# A minibinder at the surface of a restriction endonuclease

The target was a bacterial restriction endonuclease.

Target sequence: MSVYIRVELQRQIRDCFGECCAYCRTAEFLTAMTFEFEHIIPLAVGGETVFENLCFACPSCNRYKGDRQTAIDSESGETVALFHPQEQVWGQHFSWSEMGTEMRGLTTVGRATIVGLQMNRPALMRARAMWVKLDEHPPKLT

Starting minibinder: MLEEFRREFGGNPANRRLLRRFERQLRRLARLFRRPPSPETRRERQEVFYELLDIFSQMLDNDPDYERARRLLRRANRELARQIRRAQ

Predicted starting complex, target first:
């Protein structure tokens, strides 16, 4: 069941994330997809429809995340919280491989989030390789 | 969209099979847009999108003109995004 999100709030969220997925950082315009506004803490467990609890996410990351707030770090076996796009700094938890095709987790949170949201699935890594050739990936800070 | 890809890549015989695959995937995508939206049809559309992109990448490997490929990618994605919004 969807919740109404005001158009002004939608614009603020889009701008906050640079029209890129909050998790995998894929730019919306590189895809034939319409990215989604998602509650970071789900409504089902008390999350609110406010700027600091919303992010911009590609449909794949949103689908794999679902209503989860945790995932397992494959290296330690620990259950940890998923990366929080509004409260945590992306670059402290993730980086790009030298070629730009693989996302690497720098922390237990980063590794768990990559696996939990399947952000290195083969189709996406092949897409990144093409986007790198075209100088469209990784996303650049303006 | 298909005519633009044939113009850009069809002069190289190495792309002949790739262009036939590209056309088949575009036809598959058109069939998916005629079905009612569902989680399954949305997943299938995403699969076809990534297959189309993989074929494009292979044609680009055969004929590397990255400036034209970048412009073609951006145009094709805008057209497909419009079609997806209409189908939702």
């Amino acid at each position: 069941m969807s919740v109404y999100i005001r158009v002004e709030l939608q614009r603020q969220i889009r701008d906050c994330f640079g029209e890129c997925c909050a998790y995998c950082r894929t730019a919306e315009f590189l895809t034939a997809m319409t990215f989604e506004f998602e509650h970071i803490i789900p409504l089902a467990v008390g999350g609110e429809t406010v700027f600091e609890n919303l992010c911009f996410a590609c449909p794949s990351c949103n689908r794999y995340k679902g209503d989860r707030q945790t995932a397992i770090d494959s290296e330690s076996g620990e259950t940890v919280a998923l990366f929080h796009p509004q409260e945590q700094v992306w670059g402290q938890h993730f980086s790009w491989s030298e070629m730009g095709t693989e996302m690497r987790g720098l922390t237990t949170v980063g590794r768990a989030t990559i696996v939990g949201l399947q952000m290195n699935r083969p189709a996406l890594m092949r897409a990144r390789a093409m986007w790198v050739k075209l100088d469209e990936h990784p996303p650049k800070l303006t | 969209m298909l005519e633009e890809f044939r113009r850009e890549f069809g002069g190289n015989p190495a792309n002949r099979r790739l262009l036939r695959r590209f056309e088949r995937q575009l036809r598959r995508l058109a069939r998916l847009f005629r079905r009612p939206p569902s989680p399954e049809t949305r997943r299938e559309r995403q699969e076809v999108f990534y297959e189309l992109l993989d074929i494009f990448s292979q044609m680009l490997d055969n004929d590397p003109d990255y400036e034209r490929a970048r412009r073609l990618l951006r145009r094709a994605n805008r057209e497909l995004a419009r079609q997806i919004r209409r189908a939702q």

Every structure and every effect on binding described here was computed, not measured, and reflects how a predictive model judged the interface.

## Helix 3 opposite target R63, M130 and W131

The first round tested R43K in the binder's third helix, and interaction with the target was predicted to be essentially unaffected. Binder R43 had sat close to target R63, one positive charge beside another. Lysine rested against the same arginine and kept the charge, which may be why little changed. The starting design remained the current lead.

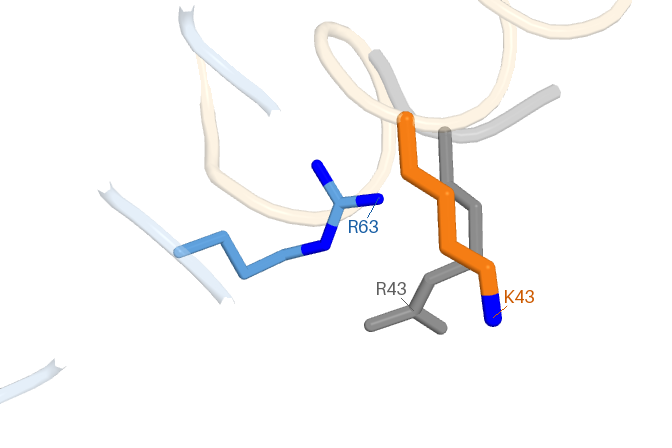
R43K beside target R63, with the old side chain in gray, the new one in orange and the target in blue. The close-ups each come from a single predicted structure, whose polar contacts are dashed; the text follows the consensus of the predictions, so the two can differ.

The L53M+S57M variant of round 2 was predicted to lose much of its affinity. In the current lead, these helix 3 residues lay against target W131 and M130, respectively. The variant could not be placed reliably on the target, so its contacts were unknown, and this round alone could not apportion the loss between the substitutions.

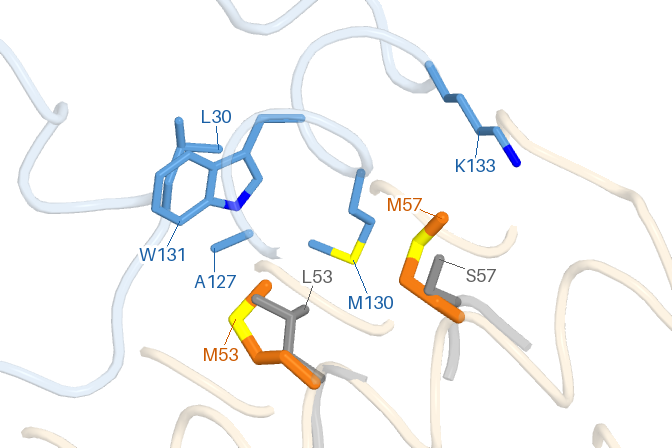
L53M+S57M with target L30, A127, M130, W131 and K133.

When S57M was introduced alone in round 3, modelled binding again weakened sharply, and again no trustworthy arrangement of the complex emerged. This substitution was therefore sufficient for a large loss, while the effect of L53M stayed open. The small serine beside target M130 probably occupied a space poorly suited to a long side chain.

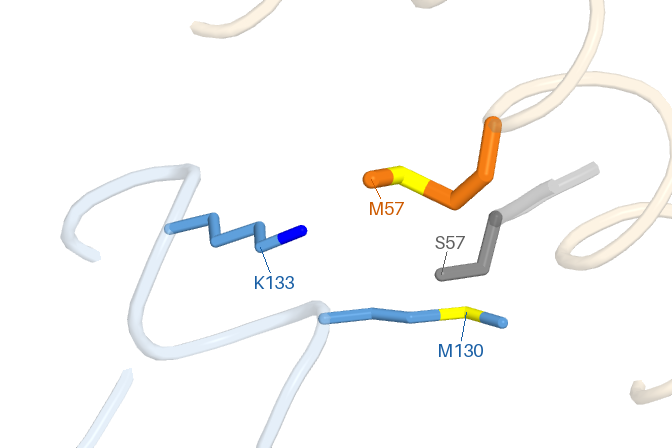
S57M with target M130 and K133.

Under L53W, in round 4, the computed interaction was strongly disfavoured. The binder's leucine had touched target W131, whereas tryptophan met target T31 and M130, and binder Y50 lost its contact with target A127. The indole ring was hydrophobic enough for this surface, but seemingly too bulky to take the leucine's place without disturbing its neighbours.

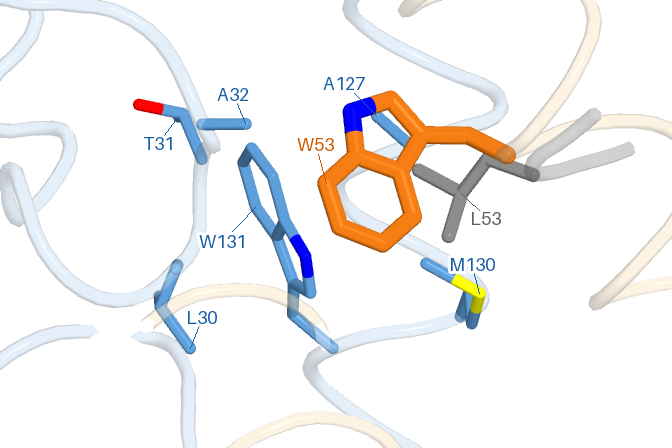
L53W among target L30, T31, A32, A127, M130 and W131.

## Around the target's T31–M33 loop

The I84M variant of round 5 was predicted to gain affinity, and it became the current lead. Near the end of binder helix 4, methionine lay against target A32, as isoleucine had. Binder A81 now reached A32 as well, and binder S57 gained a hydrogen bond to target K133. Exchanging a β-branched side chain for a flexible one may have let the helix settle more closely against the loop.

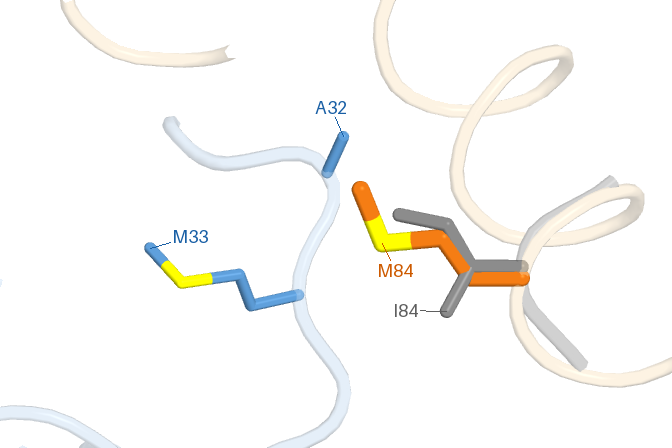
I84M beside target A32 and M33.

When Y50D was introduced into helix 3 in round 6, predicted binding weakened greatly. The binder's tyrosine had spanned target M33, A123, L124 and A127, while aspartate found no lasting partner. Binder Q46 also lost its hydrogen bond to target R63, and binder F49 and L53 parted from target T31 and W131, respectively. In this setting, a short charged group apparently could not replace a ring covering a nonpolar patch.

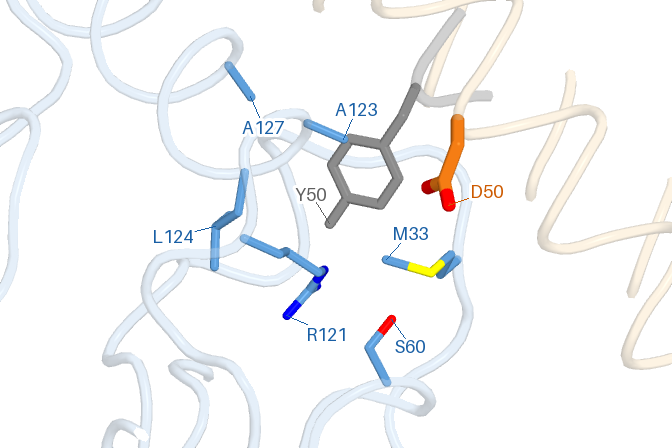
Y50D with target M33, S60, R121, A123, L124 and A127.

Under Y50D+L80F, in round 7, the modelled interaction was also heavily disfavoured. Binder D50 kept only target A123 from the tyrosine's patch, and F80 on helix 4 touched target A32 just as leucine had. The contacts of binder F49 with target T31 and binder L53 with target W131 disappeared again, along with the hydrogen bond from binder S57 to target K133. The added phenylalanine did not rescue Y50D.

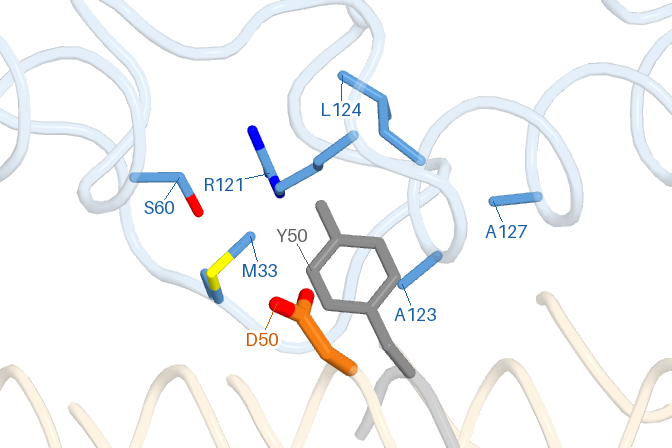
The Y50D substitution of round 7, with target M33, S60, R121, A123, L124 and A127.

The F49Y variant of round 8 was expected to keep roughly the affinity of the current lead, and was not retained. On helix 3, phenylalanine had covered target T31, A32 and M33. Tyrosine kept T31 and A32, gave up M33 and formed a hydrogen bond to the backbone of target L30. The polar gain may have been offset by the lost packing.

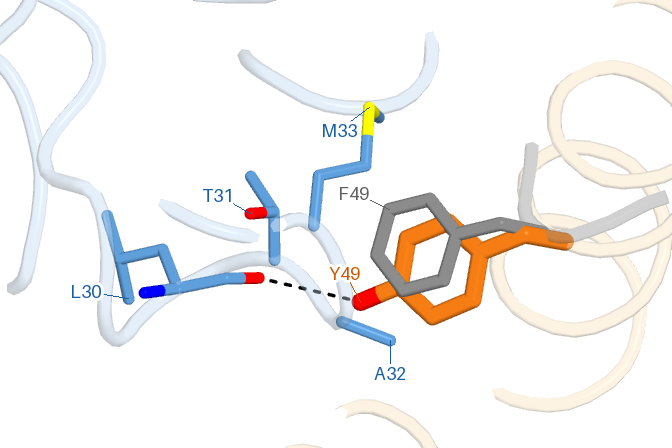
F49Y against target L30, T31, A32 and M33.

When R43D was introduced in round 9, computed binding weakened. The binder's arginine had rested against target R63, and aspartate formed a salt bridge with it. However, binder Q46 lost its hydrogen bond to that same target residue, and binder R42 now brought a positive charge close to it. These changes plausibly cost more than the new ion pair returned.

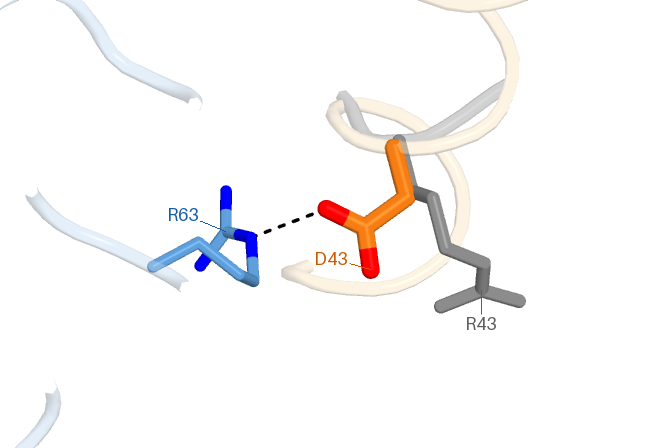
R43D opposite target R63.

Under F49Y+N77T, in round 10, interaction was predicted to be favoured, and both substitutions joined I84M in the current lead. Binder Y49 again traded target M33 for a hydrogen bond to the target's L30 backbone, and lay against L30, T31 and A32. On helix 4, binder N77 had touched target T31 and hydrogen-bonded to the backbone of target F29 and L30; threonine instead met target L134.

The binder shifted on the target. Its L60 reached target K133 and its R74 reached target L134 and E136, while its Q46 lost hydrogen bonds to target S60 and R63 and its Y50 left target M33. Because F49Y alone had been neutral, the gain appeared to require N77T, although whether threonine would have helped without the tyrosine was not tested.

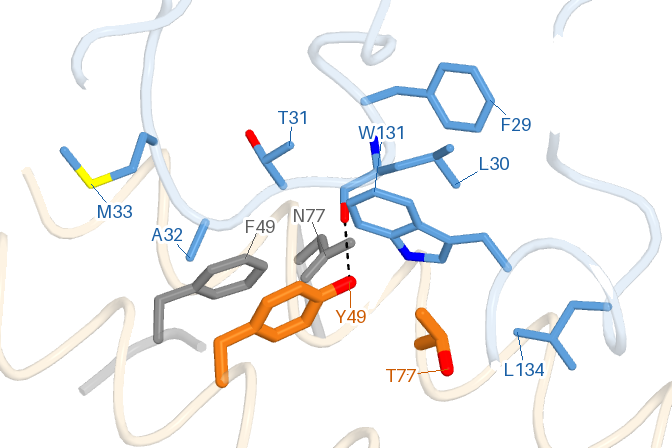
F49Y+N77T with target F29 through M33, W131 and L134.

## The middle of helix 3 and the outer face of helix 4

The S57M variant, made from the new lead in round 11, was predicted to lose affinity. The binder's serine had touched target M130 and hydrogen-bonded to target K133. Methionine lay against target A129 and M130 but gave up that bond, and a salt bridge gained between binder D54 and target R126 did not make up the difference. Together with round 3, this suggested that a small polar residue suited the position in either arrangement.

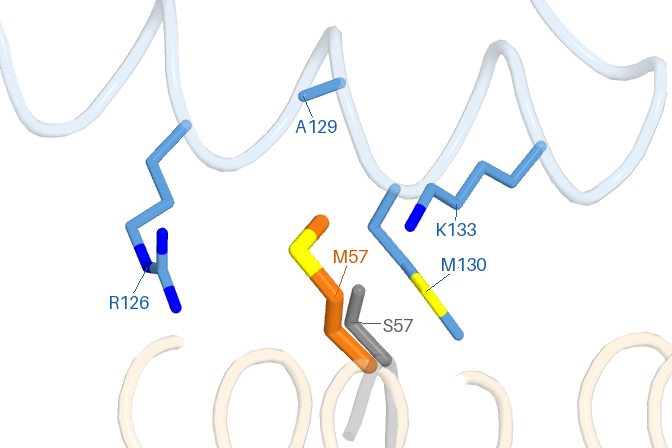
S57M with target R126, A129, M130 and K133.

When R86A was introduced in round 12, modelled binding stayed about the same, and the current lead was kept. Neither arginine nor alanine at this site near the end of helix 4 engaged the target consistently. A salt bridge appeared between binder R42 and target E36, with no evident benefit.

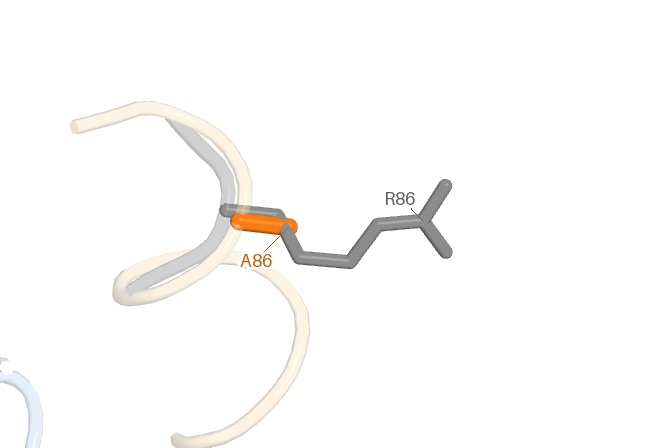
R86A, with no target residue near enough to be drawn.

Under R71E, in round 13, the predicted interaction was largely unaffected, and the substitution was not carried forward. This helix 4 position had no stable partner on the target with either charge, which probably explained its tolerance. Elsewhere, binder R74 gained a hydrogen bond to the backbone of target L134, while binder Y49 and S57 lost their packing against target T31 and M130, respectively.

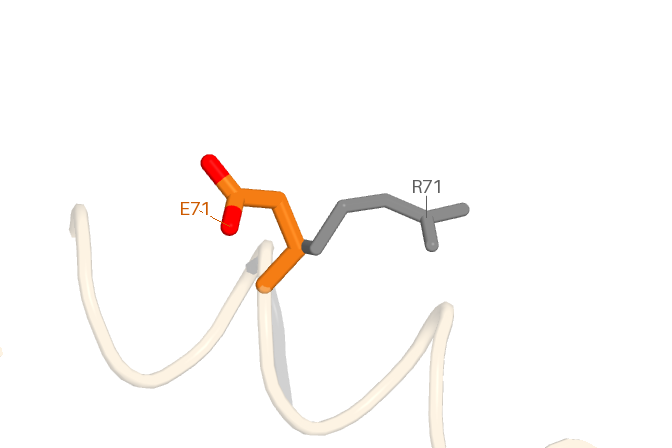
R71E, with no target residue within drawing range.

## Along the target's helical surface from A123 to L134

The Y50D variant of round 14 was predicted to gain affinity, and it became the current lead. By this stage binder Y50 touched only target A123 and A127, and aspartate merely grazed A123. Binder Y49 gave up packing against target L30 and T31 and instead both lay against and hydrogen-bonded to target W131. Binder Q46 lost contact with target M33.

The same substitution had been very costly in round 6, and the two backgrounds differed only by F49Y+N77T. A reasonable inference was that the ring at binder position 50 mattered less after the shift, and that its removal let Y49 engage target W131 through a hydroxyl that phenylalanine lacked. The benefit thus seemed to come through a neighbour, since the aspartate itself made so little contact.

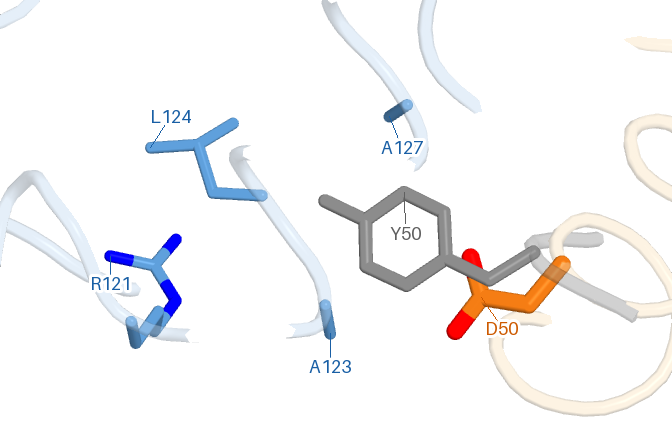
Y50D with target R121, A123, L124 and A127.

When D61L was introduced into helix 3 in round 15, computed binding weakened severely. The binder's aspartate had formed a salt bridge with target K133, which leucine could only brush. The binder moved, its Y49 lost both kinds of contact with target W131, and its R74 came away from target L134. The ion pair had probably helped to hold the wider interface in register.

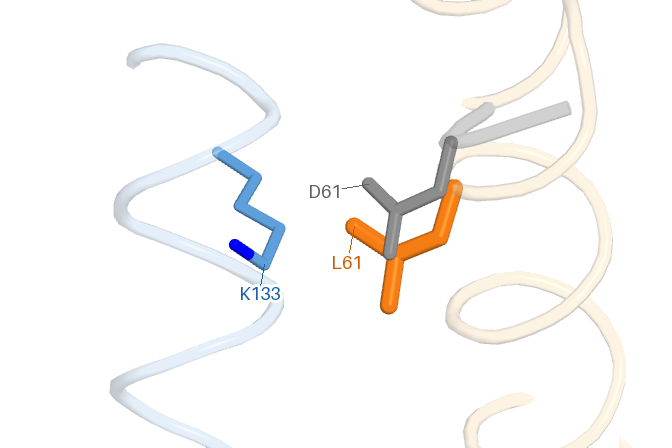
D61L beside target K133.

Under L60D+M84G, in round 16, interaction was predicted to be strongly disfavoured. Binder L60 had lain against target K133 and binder M84 against target A32, but the variant yielded no dependable structure of the complex. Both substitutions removed hydrophobic surface, and glycine can also loosen a helix, so neither could be singled out as the cause.

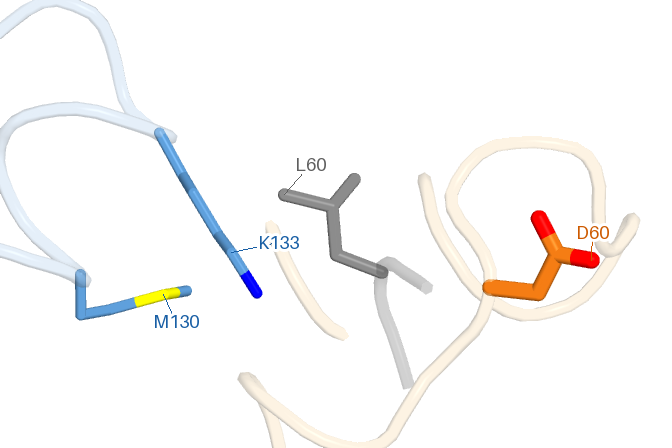
L60D, with the variant laid onto the earlier design's pose, beside target M130 and K133.

The L53V variant of round 17 was expected to keep about the affinity of the current lead, and was not adopted. Valine preserved the leucine's contacts with target A127 and M130 and added target R126, while binder F56 gained contact with M130. In exchange, binder S57 lost target M130 and K133, and binder T77 lost target L134. Gains and losses appeared to balance.

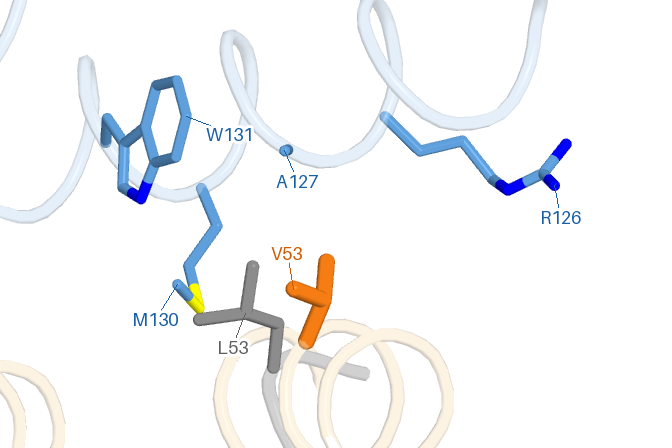
L53V with target R126, A127, M130 and W131.

## The interface as a whole

The best design was the lead from round 14, which carried F49Y+Y50D+N77T+I84M. It was predicted to bind far better than the starting design, and its interface was modelled with confidence.

Final sequence: MLEEFRREFGGNPANRRLLRRFERQLRRLARLFRRPPSPETRRERQEVYDELLDIFSQMLDNDPDYERARRLLRRATRELARQMRRAQ

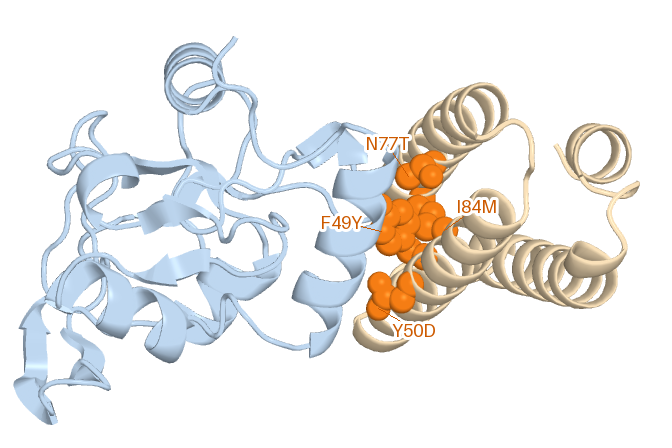
The final complex, with the target in pale blue, the binder in pale orange and the side chains that differ from the start as orange spheres.

The predictions favoured a binder whose third and fourth helices covered the target from E28 to M33 and from A127 to E136. On helix 3, they favoured a tyrosine at 49 that hydrogen-bonded to the target's L30 backbone and W131, with a modest aliphatic residue at 53 against target A127 and M130. Target K133 was held by a small polar residue at binder position 57, a leucine at 60 and an acid at 61.

On helix 4, the predictions favoured threonine at 77 against target L134, in company with binder Y49, and flexible methionine at 84 against target A32. Binder R70 and R74 also lay against target L134, binder R78 paired with target E136, and binder A81, R85 and Q88 met the target's E28–M33 stretch, although none of these positions was varied. Binder positions 43, 71 and 86 tolerated lysine, glutamate and alanine, respectively, without predicted gain.

The changes to avoid, by the same predictions, were tryptophan at 53, methionine at 57, leucine in place of the acid at 61, aspartate at 43 and the L60D+M84G pair. Binder position 50 depended on its surroundings: tyrosine was preferred while it covered the target's nonpolar patch from M33 to A127, and aspartate was favoured only once F49Y+N77T was in place.